Target, a bacterial HIT domain-containing protein: MSSADCLFCKFVSRDIEPDVVGETEHSLAFRDINAQAPTHVLVVPKRHVANAGELAEASAEELQDVVLLARSVAGGEGLAGDYRLVFNTGAGAGQSVFHAHLHLLGGRSMQWPPG

Starting binder, an 82-residue minibinder: GLREKRLLINALAERFAAEGNDHGIIAYHAYARSLQVYEKTGSKALIRRYAPMVRGLLDKATDPDERRMYEAILAVLDEVDR

Here is the predicted structure of the unmutated complex.
Amino acid sequence: MSSADCLFCKFVSRDIEPDVVGETEHSLAFRDINAQAPTHVLVVPKRHVANAGELAEASAEELQDVVLLARSVAGGEGLAGDYRLVFNTGAGAGQSVFHAHLHLLGGRSMQWPPG
Amino acid sequence: GLREKRLLINALAERFAAEGNDHGIIAYHAYARSLQVYEKTGSKALIRRYAPMVRGLLDKATDPDERRMYEAILAVLDEVDR
């Protein structure tokens, strides 16, 4: 499966234009089309890697950048200190697009247990 | 009707997401985003930009359920674009 068939690679190239809310040299943040919270933003590395573990192996800096962009977006959304960050790894954990992405969720009370 | 087509699109999109079917995921996003922009702004620009993309996916698709979904998407987008 090539990056040409990856939705998030198409977002990075702007072949498909997502609802962008933030961007750095290494990462892109955009609103999830099917929001599960009042704030539901996805943050992706521009590098095509399948999951967070592969991102961490490829570049500590790029993983850090994804998390810091998520924090920056949360600040801009008025979520000072109250949000959840989720990486899903594998279809059994709910991953549907196999390009690493961090879910930023907030704007409501977050439930426990998480799954 | 269009309601029935929208229900079919949503059901197949859920299945394709669970399966990691990249083409179905792309087609659904093009559909959902183009309608979202139209509903918010009145602009049909993304409908017109993305309908050819979905048509291209339909032309290549061999899976009957992919074909059903892409045909339903195009029918909805065509009707909205009238």
């Amino acid at each position: 499966m090539s990056s040409a068939d990856c939705l998030f690679c198409k977002f990075v190239s702007r072949d498909i234009e997502p609802d962008v809310v933030g961007e750095t040299e290494h990462s892109l943040a955009f609103r999830d089309i099917n929001a599960q919270a009042p704030t539901h933003v996805l943050v992706v590395p521009k590098r095509h890697v399948a999951n967070a573990g592969e991102l961490a192996e490829a570049s500590a800096e790029e993983l850090q950048d994804v998390v810091l962009l998520a924090r920056s977006v949360a600040g801009g959304e008025g979520l000072a200190g109250d949000y959840r960050l989720v990486f899903n790894t594998g279809a059994g954990a709910g991953q549907s697009v196999f390009h690493a992405h961090l879910h930023l969720l907030g704007g409501r009370s977050m439930q426990w247990p998480p799954g | 009707g269009l309601r029935e087509k929208r229900l079919l699109i949503n059901a197949l999109a859920e299945r394709f997401a669970a399966e990691g079917n990249d083409h179905g995921i792309i087609a659904y996003h093009a559909y959902a985003r183009s309608l979202q922009v139209y509903e918010k702004t009145g602009s049909k620009a993304l409908i017109r930009r993305y309908a050819p993309m979905v048509r291209g996916l339909l032309d290549k698709a061999t899976d009957p359920d992919e074909r059903r979904m892409y045909e339903a998407i195009l029918a909805v987008l065509d009707e909205v674009d009238r």

The site on the target combines nonpolar side chains (Leu7, Phe11, Ile16, Ile33 and Val97) with charged and polar ones, including Asp5, Lys10, Glu17, Asp19 and Ser96. Leu7, Lys10 and Phe11 are helical, and the others lie in loops. The starting binder meets this surface mainly with helix 2, while helix 3 lies against the target loop from Arg14 to Glu17.

Every structure and outcome here is a computed prediction, with no experiment behind it. Each design makes one mutation in the current lead, the best binder so far, which at first is the starting sequence.

## Design 1: I25W

Is the target predicted to be bound less tightly after I25W?

Result: Yes, far less tightly. In helix 2, the binder's Ile25 rests against target Leu7, Ser96 and Val97. Tryptophan keeps only Ser96, which suggests that its broad ring cannot settle against the two nonpolar side chains as isoleucine does.

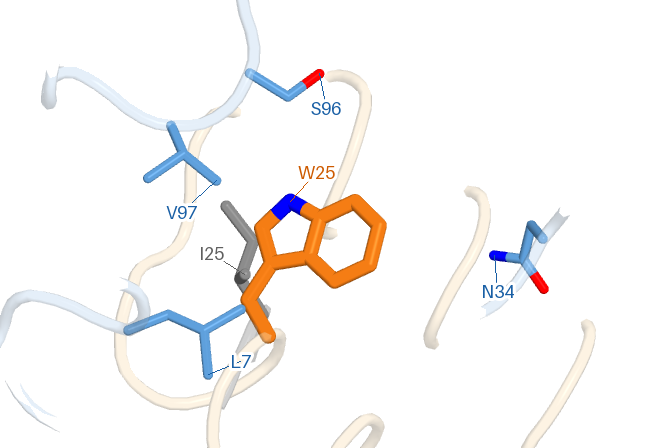
I25W with target Leu7, Ser96 and Val97, showing the old side chain in gray, the new one in orange and target residues in blue. These views use one predicted model apiece and draw its polar contacts as dashes; the text counts only contacts that most of the models share.

## Design 2: I26W

Is the I26W variant an improvement over the current lead for binding the target?

Result: No, it is predicted to be a large step backward. Ile26, in binder helix 2, touches target Asp5, Leu7 and Lys10. With tryptophan, the binder cannot be placed reliably on the target, perhaps because the ring needs too much room.

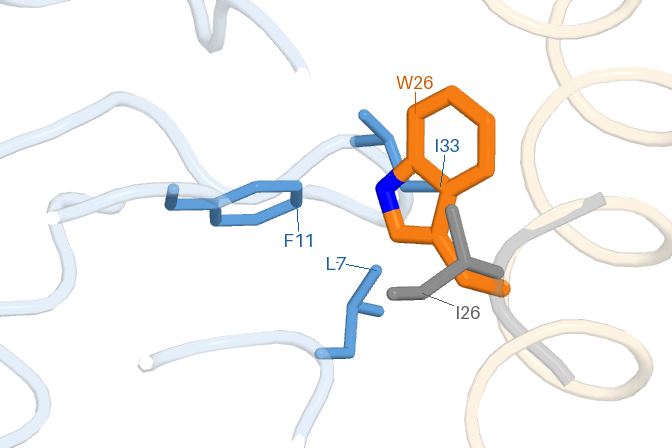
I26W with target Leu7, Phe11 and Ile33, the old binder overlaid on the new pose.

## Design 3: G20P

Is G20P affinity-enhancing, affinity-reducing or affinity-neutral?

Result: Affinity-enhancing, in the prediction. The binder's loop residue Gly20 only grazes target Ser96 and Phe98, whereas proline sits against both and reaches Ala91. Its ring adds nonpolar surface and restricts the backbone, and either could help. This design becomes the current lead.

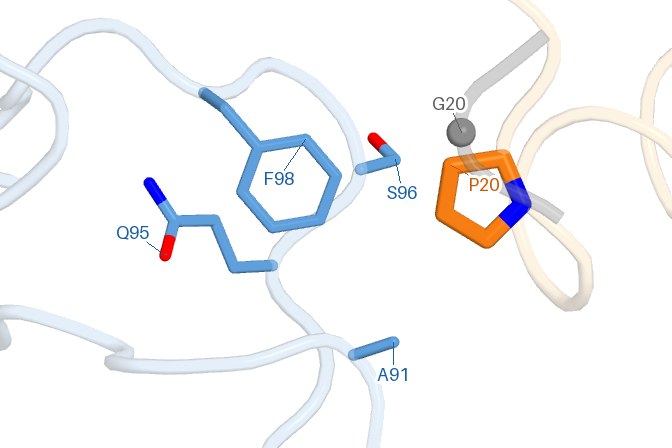
G20P with target Ala91, Gln95, Ser96 and Phe98.

## Design 4: D22L

Will the target be bound less tightly after D22L?

Result: Yes, modelled binding is weaker. Aspartate and leucine at this helix 2 position both touch target Asp5, but binder Ile25 loses its contact with target Val97. A greasy side chain may be a poor neighbour for the charged Asp5.

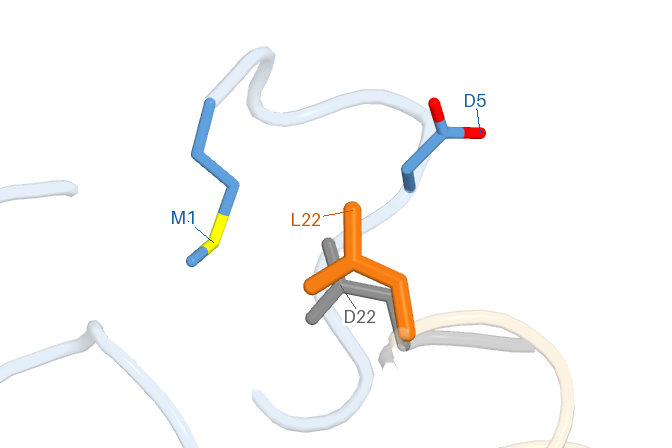
D22L with target Met1 and Asp5.

## Design 5: R33L

Does R33L improve on the current lead?

Result: No, predicted binding falls sharply. Arg33 extends from binder helix 2 to target Asp19 and Ile33, and with leucine no dependable binding arrangement emerges. Arginine offers a long hydrocarbon stem and a positive tip, a plausible match for one nonpolar and one acidic neighbour.

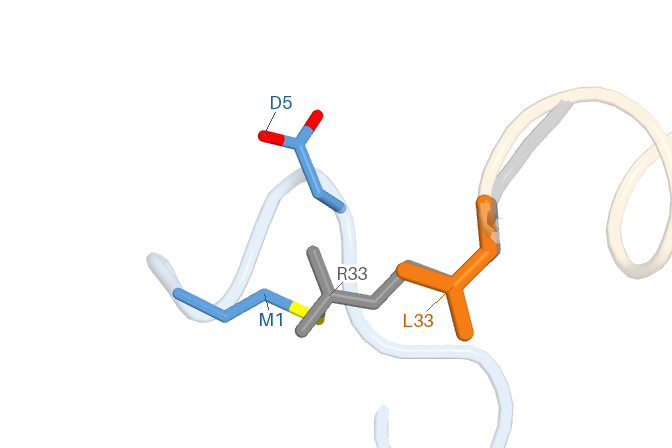
R33L with target Met1 and Asp5, the old binder overlaid on the new pose.

## Design 6: I26L

Would you call I26L affinity-enhancing, affinity-reducing or affinity-neutral?

Result: Affinity-reducing, as computed. Leucine meets the same target residues as isoleucine: Asp5, Leu7 and Lys10. The contacts therefore do not explain the loss, though the two isomers branch differently and isoleucine may fit more closely.

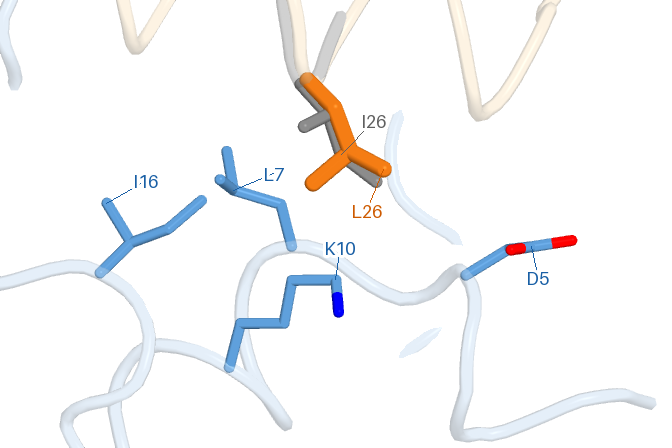
I26L with target Asp5, Leu7, Lys10 and Ile16.

## Design 7: I26E

Does I26E loosen the predicted hold on the target?

Result: Yes, it loosens it. Glutamate keeps target Leu7, forms a salt bridge with Lys10 and reaches Ile16, but leaves Asp5. Binder His23 also stops resting against target Asp5, and binder Ile25 loses target Leu7. The new charge pair apparently cannot repay the disturbed packing.

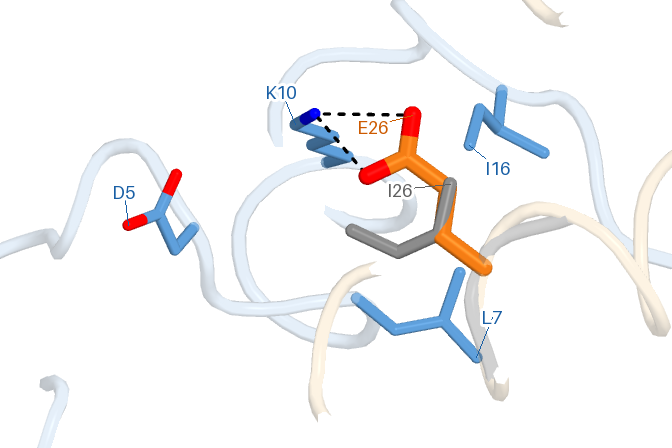
I26E with target Asp5, Leu7, Lys10 and Ile16.

## Design 8: A13H

Is the A13H variant an improvement over the current lead?

Result: No, it is predicted to be on par. Ala13, in binder helix 1, has no consistent contact with the target. Histidine just brushes target Asn34, while binder His23 loses its packing against target Asp5. The position seems peripheral, and the mutation is not kept.

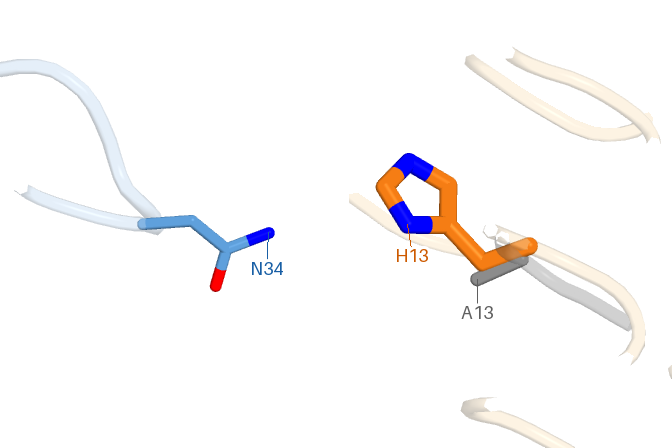
A13H with target Asn34.

## Design 9: R33H

Does R33H enhance affinity, reduce it or leave it unchanged?

Result: It greatly reduces predicted affinity. Arginine's contacts with target Asp19 and Ile33 give way to an uncertain placement of the binder. Like leucine, histidine is shorter than arginine, and it is mostly uncharged at neutral pH, so reach, charge or both may matter.

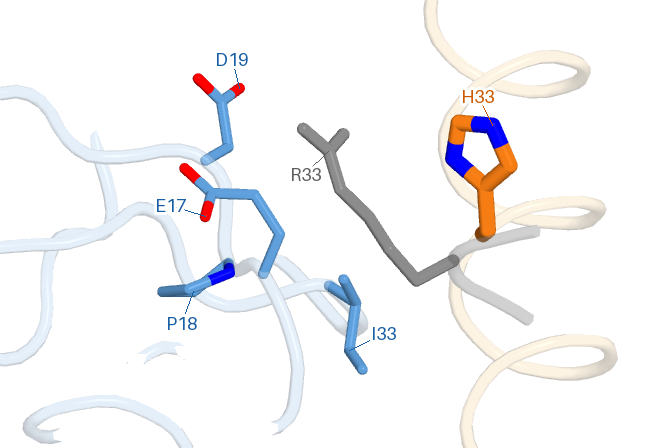
R33H with target Glu17, Pro18, Asp19 and Ile33.

## Design 10: A17S

Will the target be bound less tightly after A17S?

Result: No, about equally tightly in the model. Alanine and serine at this helix 1 position both merely skim target Ser96. The added hydroxyl appears to gain nothing, and the current lead keeps Ala17.

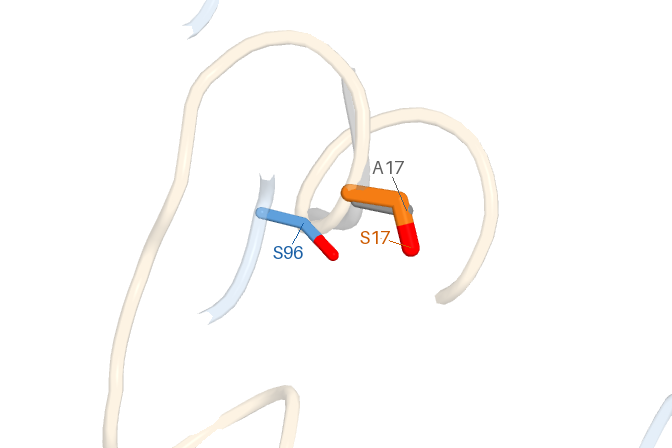
A17S with target Ser96.

## Design 11: Y50V

Is Y50V an advance on the current lead?

Result: No, it is a major predicted setback. In binder helix 3, Tyr50 lies against target Ile16 and hydrogen-bonds to the backbone of Glu17. The valine variant yields no trustworthy pose, plausibly because valine has neither the ring's reach nor the hydroxyl.

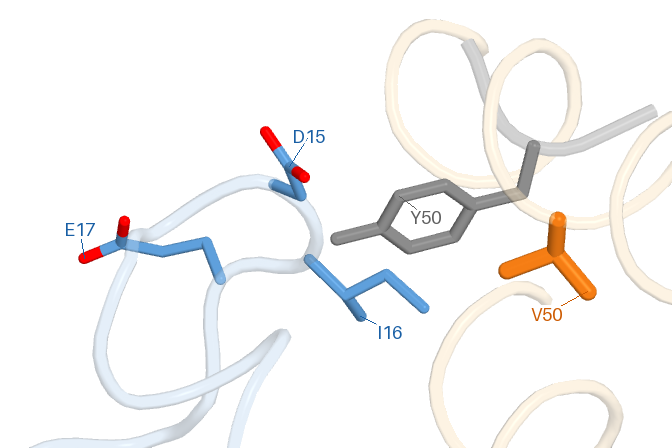
Y50V with target Asp15, Ile16 and Glu17.

## Design 12: Q36Y

Is Q36Y affinity-enhancing, affinity-reducing or affinity-neutral?

Result: It is predicted to be affinity-reducing. Gln36, in binder helix 2, lightly touches target Ile33, while tyrosine finds no lasting partner. Target Ile33 gains binder Tyr28 as a contact but loses binder Ala32 and Arg33, suggesting an unfavorable shift in how the helix sits.

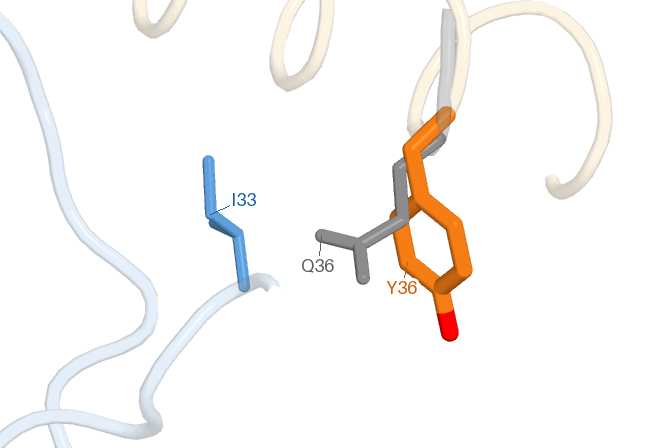
Q36Y with target Ile33.

## Design 13: D22R

Will D22R weaken binding to the target?

Result: No, computed binding is about the same. Arginine still touches target Asp5, but no salt bridge appears, and binder Ile25 loses target Val97. D22L loses that contact too and fares worse, so the difference may be a preference for polar side chains of either charge. The current lead keeps Asp22.

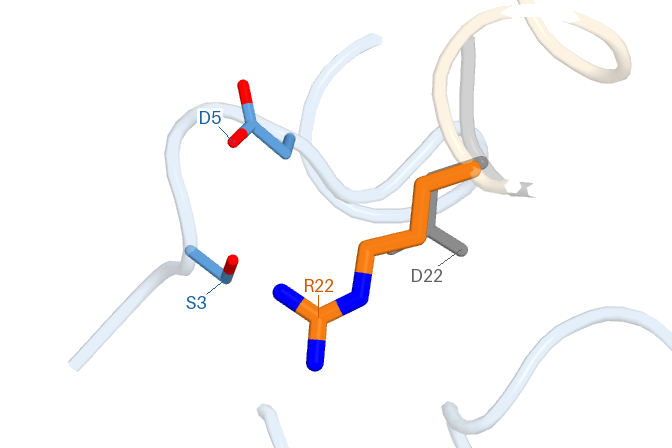
D22R with target Ser3 and Asp5.

## Design 14: P20I

Does P20I improve on the current lead?

Result: No, it is a predicted step backward. Isoleucine in the binder loop retains target Ser96 and Phe98 but gives up Ala91, and binder Ile25 loses target Val97. Nonpolar surface alone does not seem to replace proline's compact ring.

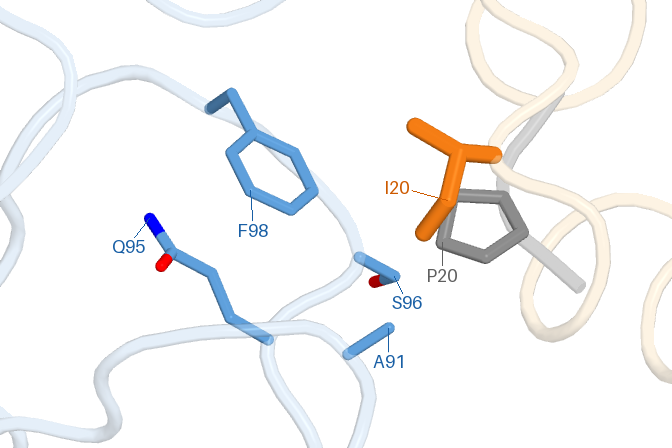
P20I with target Ala91, Gln95, Ser96 and Phe98.

## Design 15: H23K

Would you class H23K as affinity-enhancing, affinity-reducing or affinity-neutral?

Result: Affinity-neutral, as modelled. His23, in binder helix 2, touches target Asp5 and hydrogen-bonds to it. Lysine stays in contact and swaps that bond for a salt bridge, while binder Ile25 loses target Val97. One polar interaction seems to stand in for the other, and the current lead keeps His23.

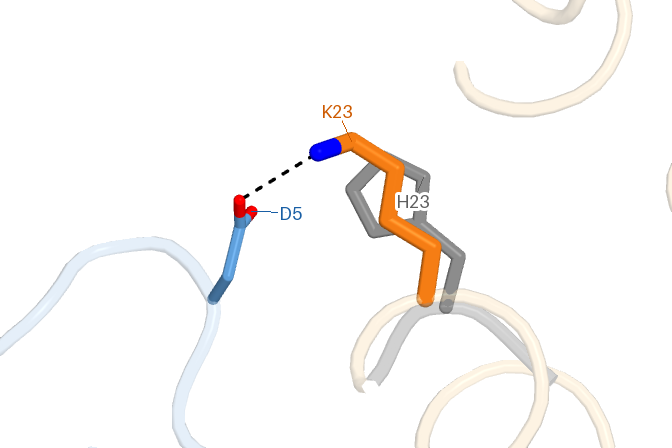
H23K with target Asp5.

## Design 16: Y28T

Is the target expected to be bound less tightly after Y28T?

Result: Yes, less tightly. Tyr28, in binder helix 2, hydrogen-bonds to target Asn34. Threonine also has a hydroxyl but makes no stable target contact, probably because it is too short. Elsewhere, binder Gln36 settles against target Ile33 and binder Ile25 loses target Val97.

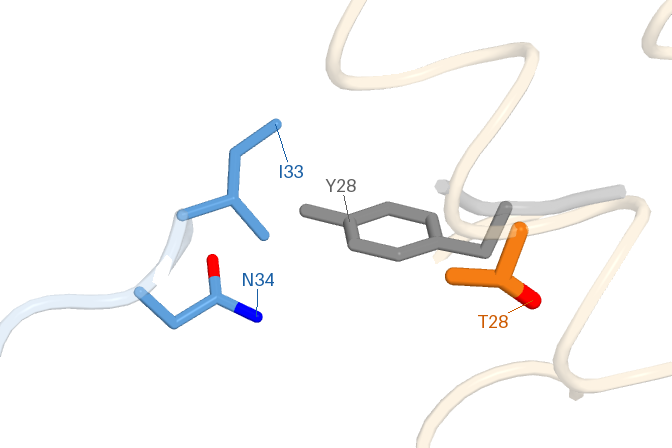
Y28T with target Ile33 and Asn34.

## Design 17: A17L

Is the A17L variant an improvement over the current lead?

Result: No, predicted binding is on par. Where alanine only skims target Ser96, leucine presses against it and adds a backbone hydrogen bond. Binder Arg33 gains a hydrogen bond to the target's Glu17 backbone, while binder Ile25 loses target Val97. New contacts need not bring a net gain, and the mutation is not kept.

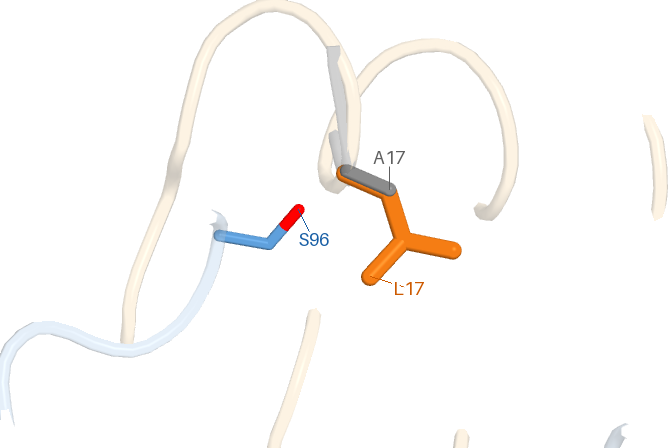
A17L with target Ser96.

## Design 18: P20Y

Does P20Y enhance affinity, reduce it or leave it unchanged?

Result: It strongly reduces computed affinity. Like proline, tyrosine contacts target Ala91, Ser96 and Phe98, but binder Ile25 loses target Ser96. The contacts hardly explain so large a drop. Extra bulk or the loss of proline's rigidity may unsettle the binder loop.

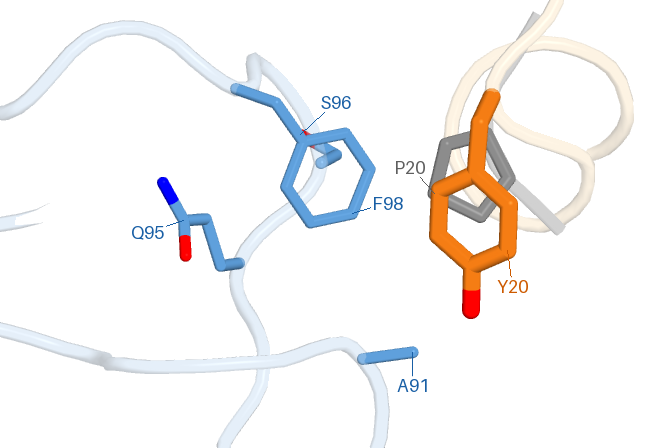
P20Y with target Ala91, Gln95, Ser96 and Phe98.

## Design 19: H29Y

Will the target be bound less tightly after H29Y?

Result: No, it is predicted to be bound more tightly. His29, in binder helix 2, touches target Leu7, Phe11 and Ile33. Tyrosine keeps these and adds Ile16 and Pro18, so its larger ring probably covers this nonpolar patch better.

Binder Arg33 also gains a hydrogen bond to the target's Glu17 backbone, and binder Gln36 rests against target Ile33. Binder Ile25 loses target Val97, a loss seen with better, worse and unchanged outcomes alike. This design becomes the current lead.

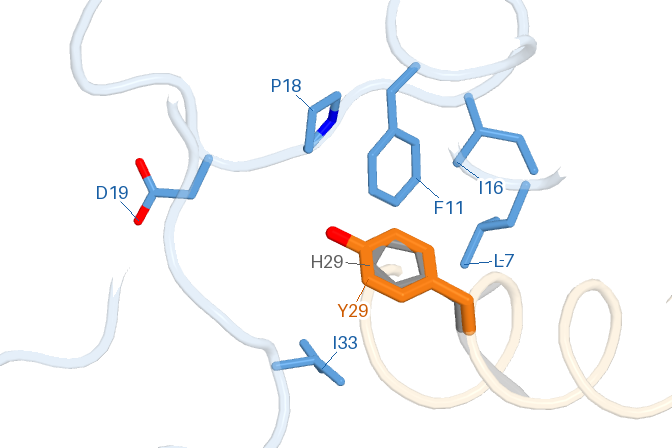
H29Y with target Leu7, Phe11, Ile16, Pro18 and Ile33.

## What the predictions favor

The best design carries G20P and H29Y and is predicted to bind far better than the starting binder, with a confidently modelled interface.

Final sequence: GLREKRLLINALAERFAAEPNDHGIIAYYAYARSLQVYEKTGSKALIRRYAPMVRGLLDKATDPDERRMYEAILAVLDEVDR

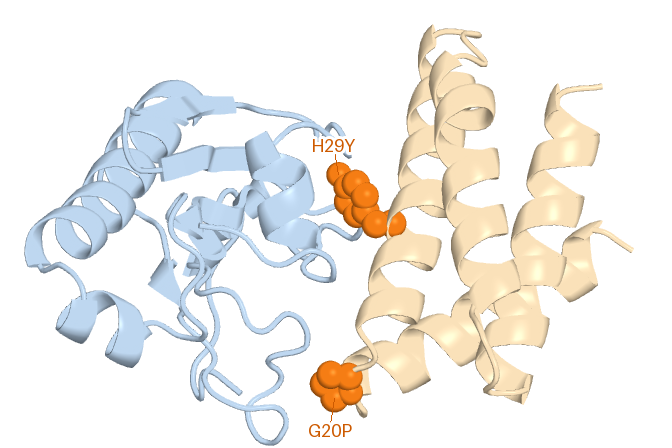
The final complex, with the target in pale blue, the binder in pale orange and the side chains of binder Pro20 and Tyr29 as orange spheres.

The predictions favor a closely fitted nonpolar core on binder helix 2. Tyrosine at position 29 spreads across target Leu7, Phe11, Ile16, Pro18 and Ile33, while isoleucines at binder positions 25 and 26, beside target Leu7, outperform every replacement tried. At position 20 in the preceding loop, compact, rigid proline is the best partner tried for target Ala91, Ser96 and Phe98.

Around this core, they favor long side chains with polar tips: binder Arg33 by target Asp19 and Ile33, binder Tyr50 by target Ile16 and Glu17, and binder Tyr28, although its bond to target Asn34 is not among the final contacts. Binder Arg49 forms a salt bridge with target Glu17 and binder Met53 touches target Ile16, but neither is varied, so their importance is untested. Near target Asp5 there is more freedom, with aspartate or arginine accepted at binder position 22 and histidine or lysine at 23. The mutations at helix 1 positions 13 and 17 make little difference.

The predictions argue against tryptophan at binder positions 25 and 26, larger residues at 20, tyrosine at 36, leucine at 22, and shorter side chains at 28, 33 and 50. They favor added bulk where it extends an existing fit, as at position 29.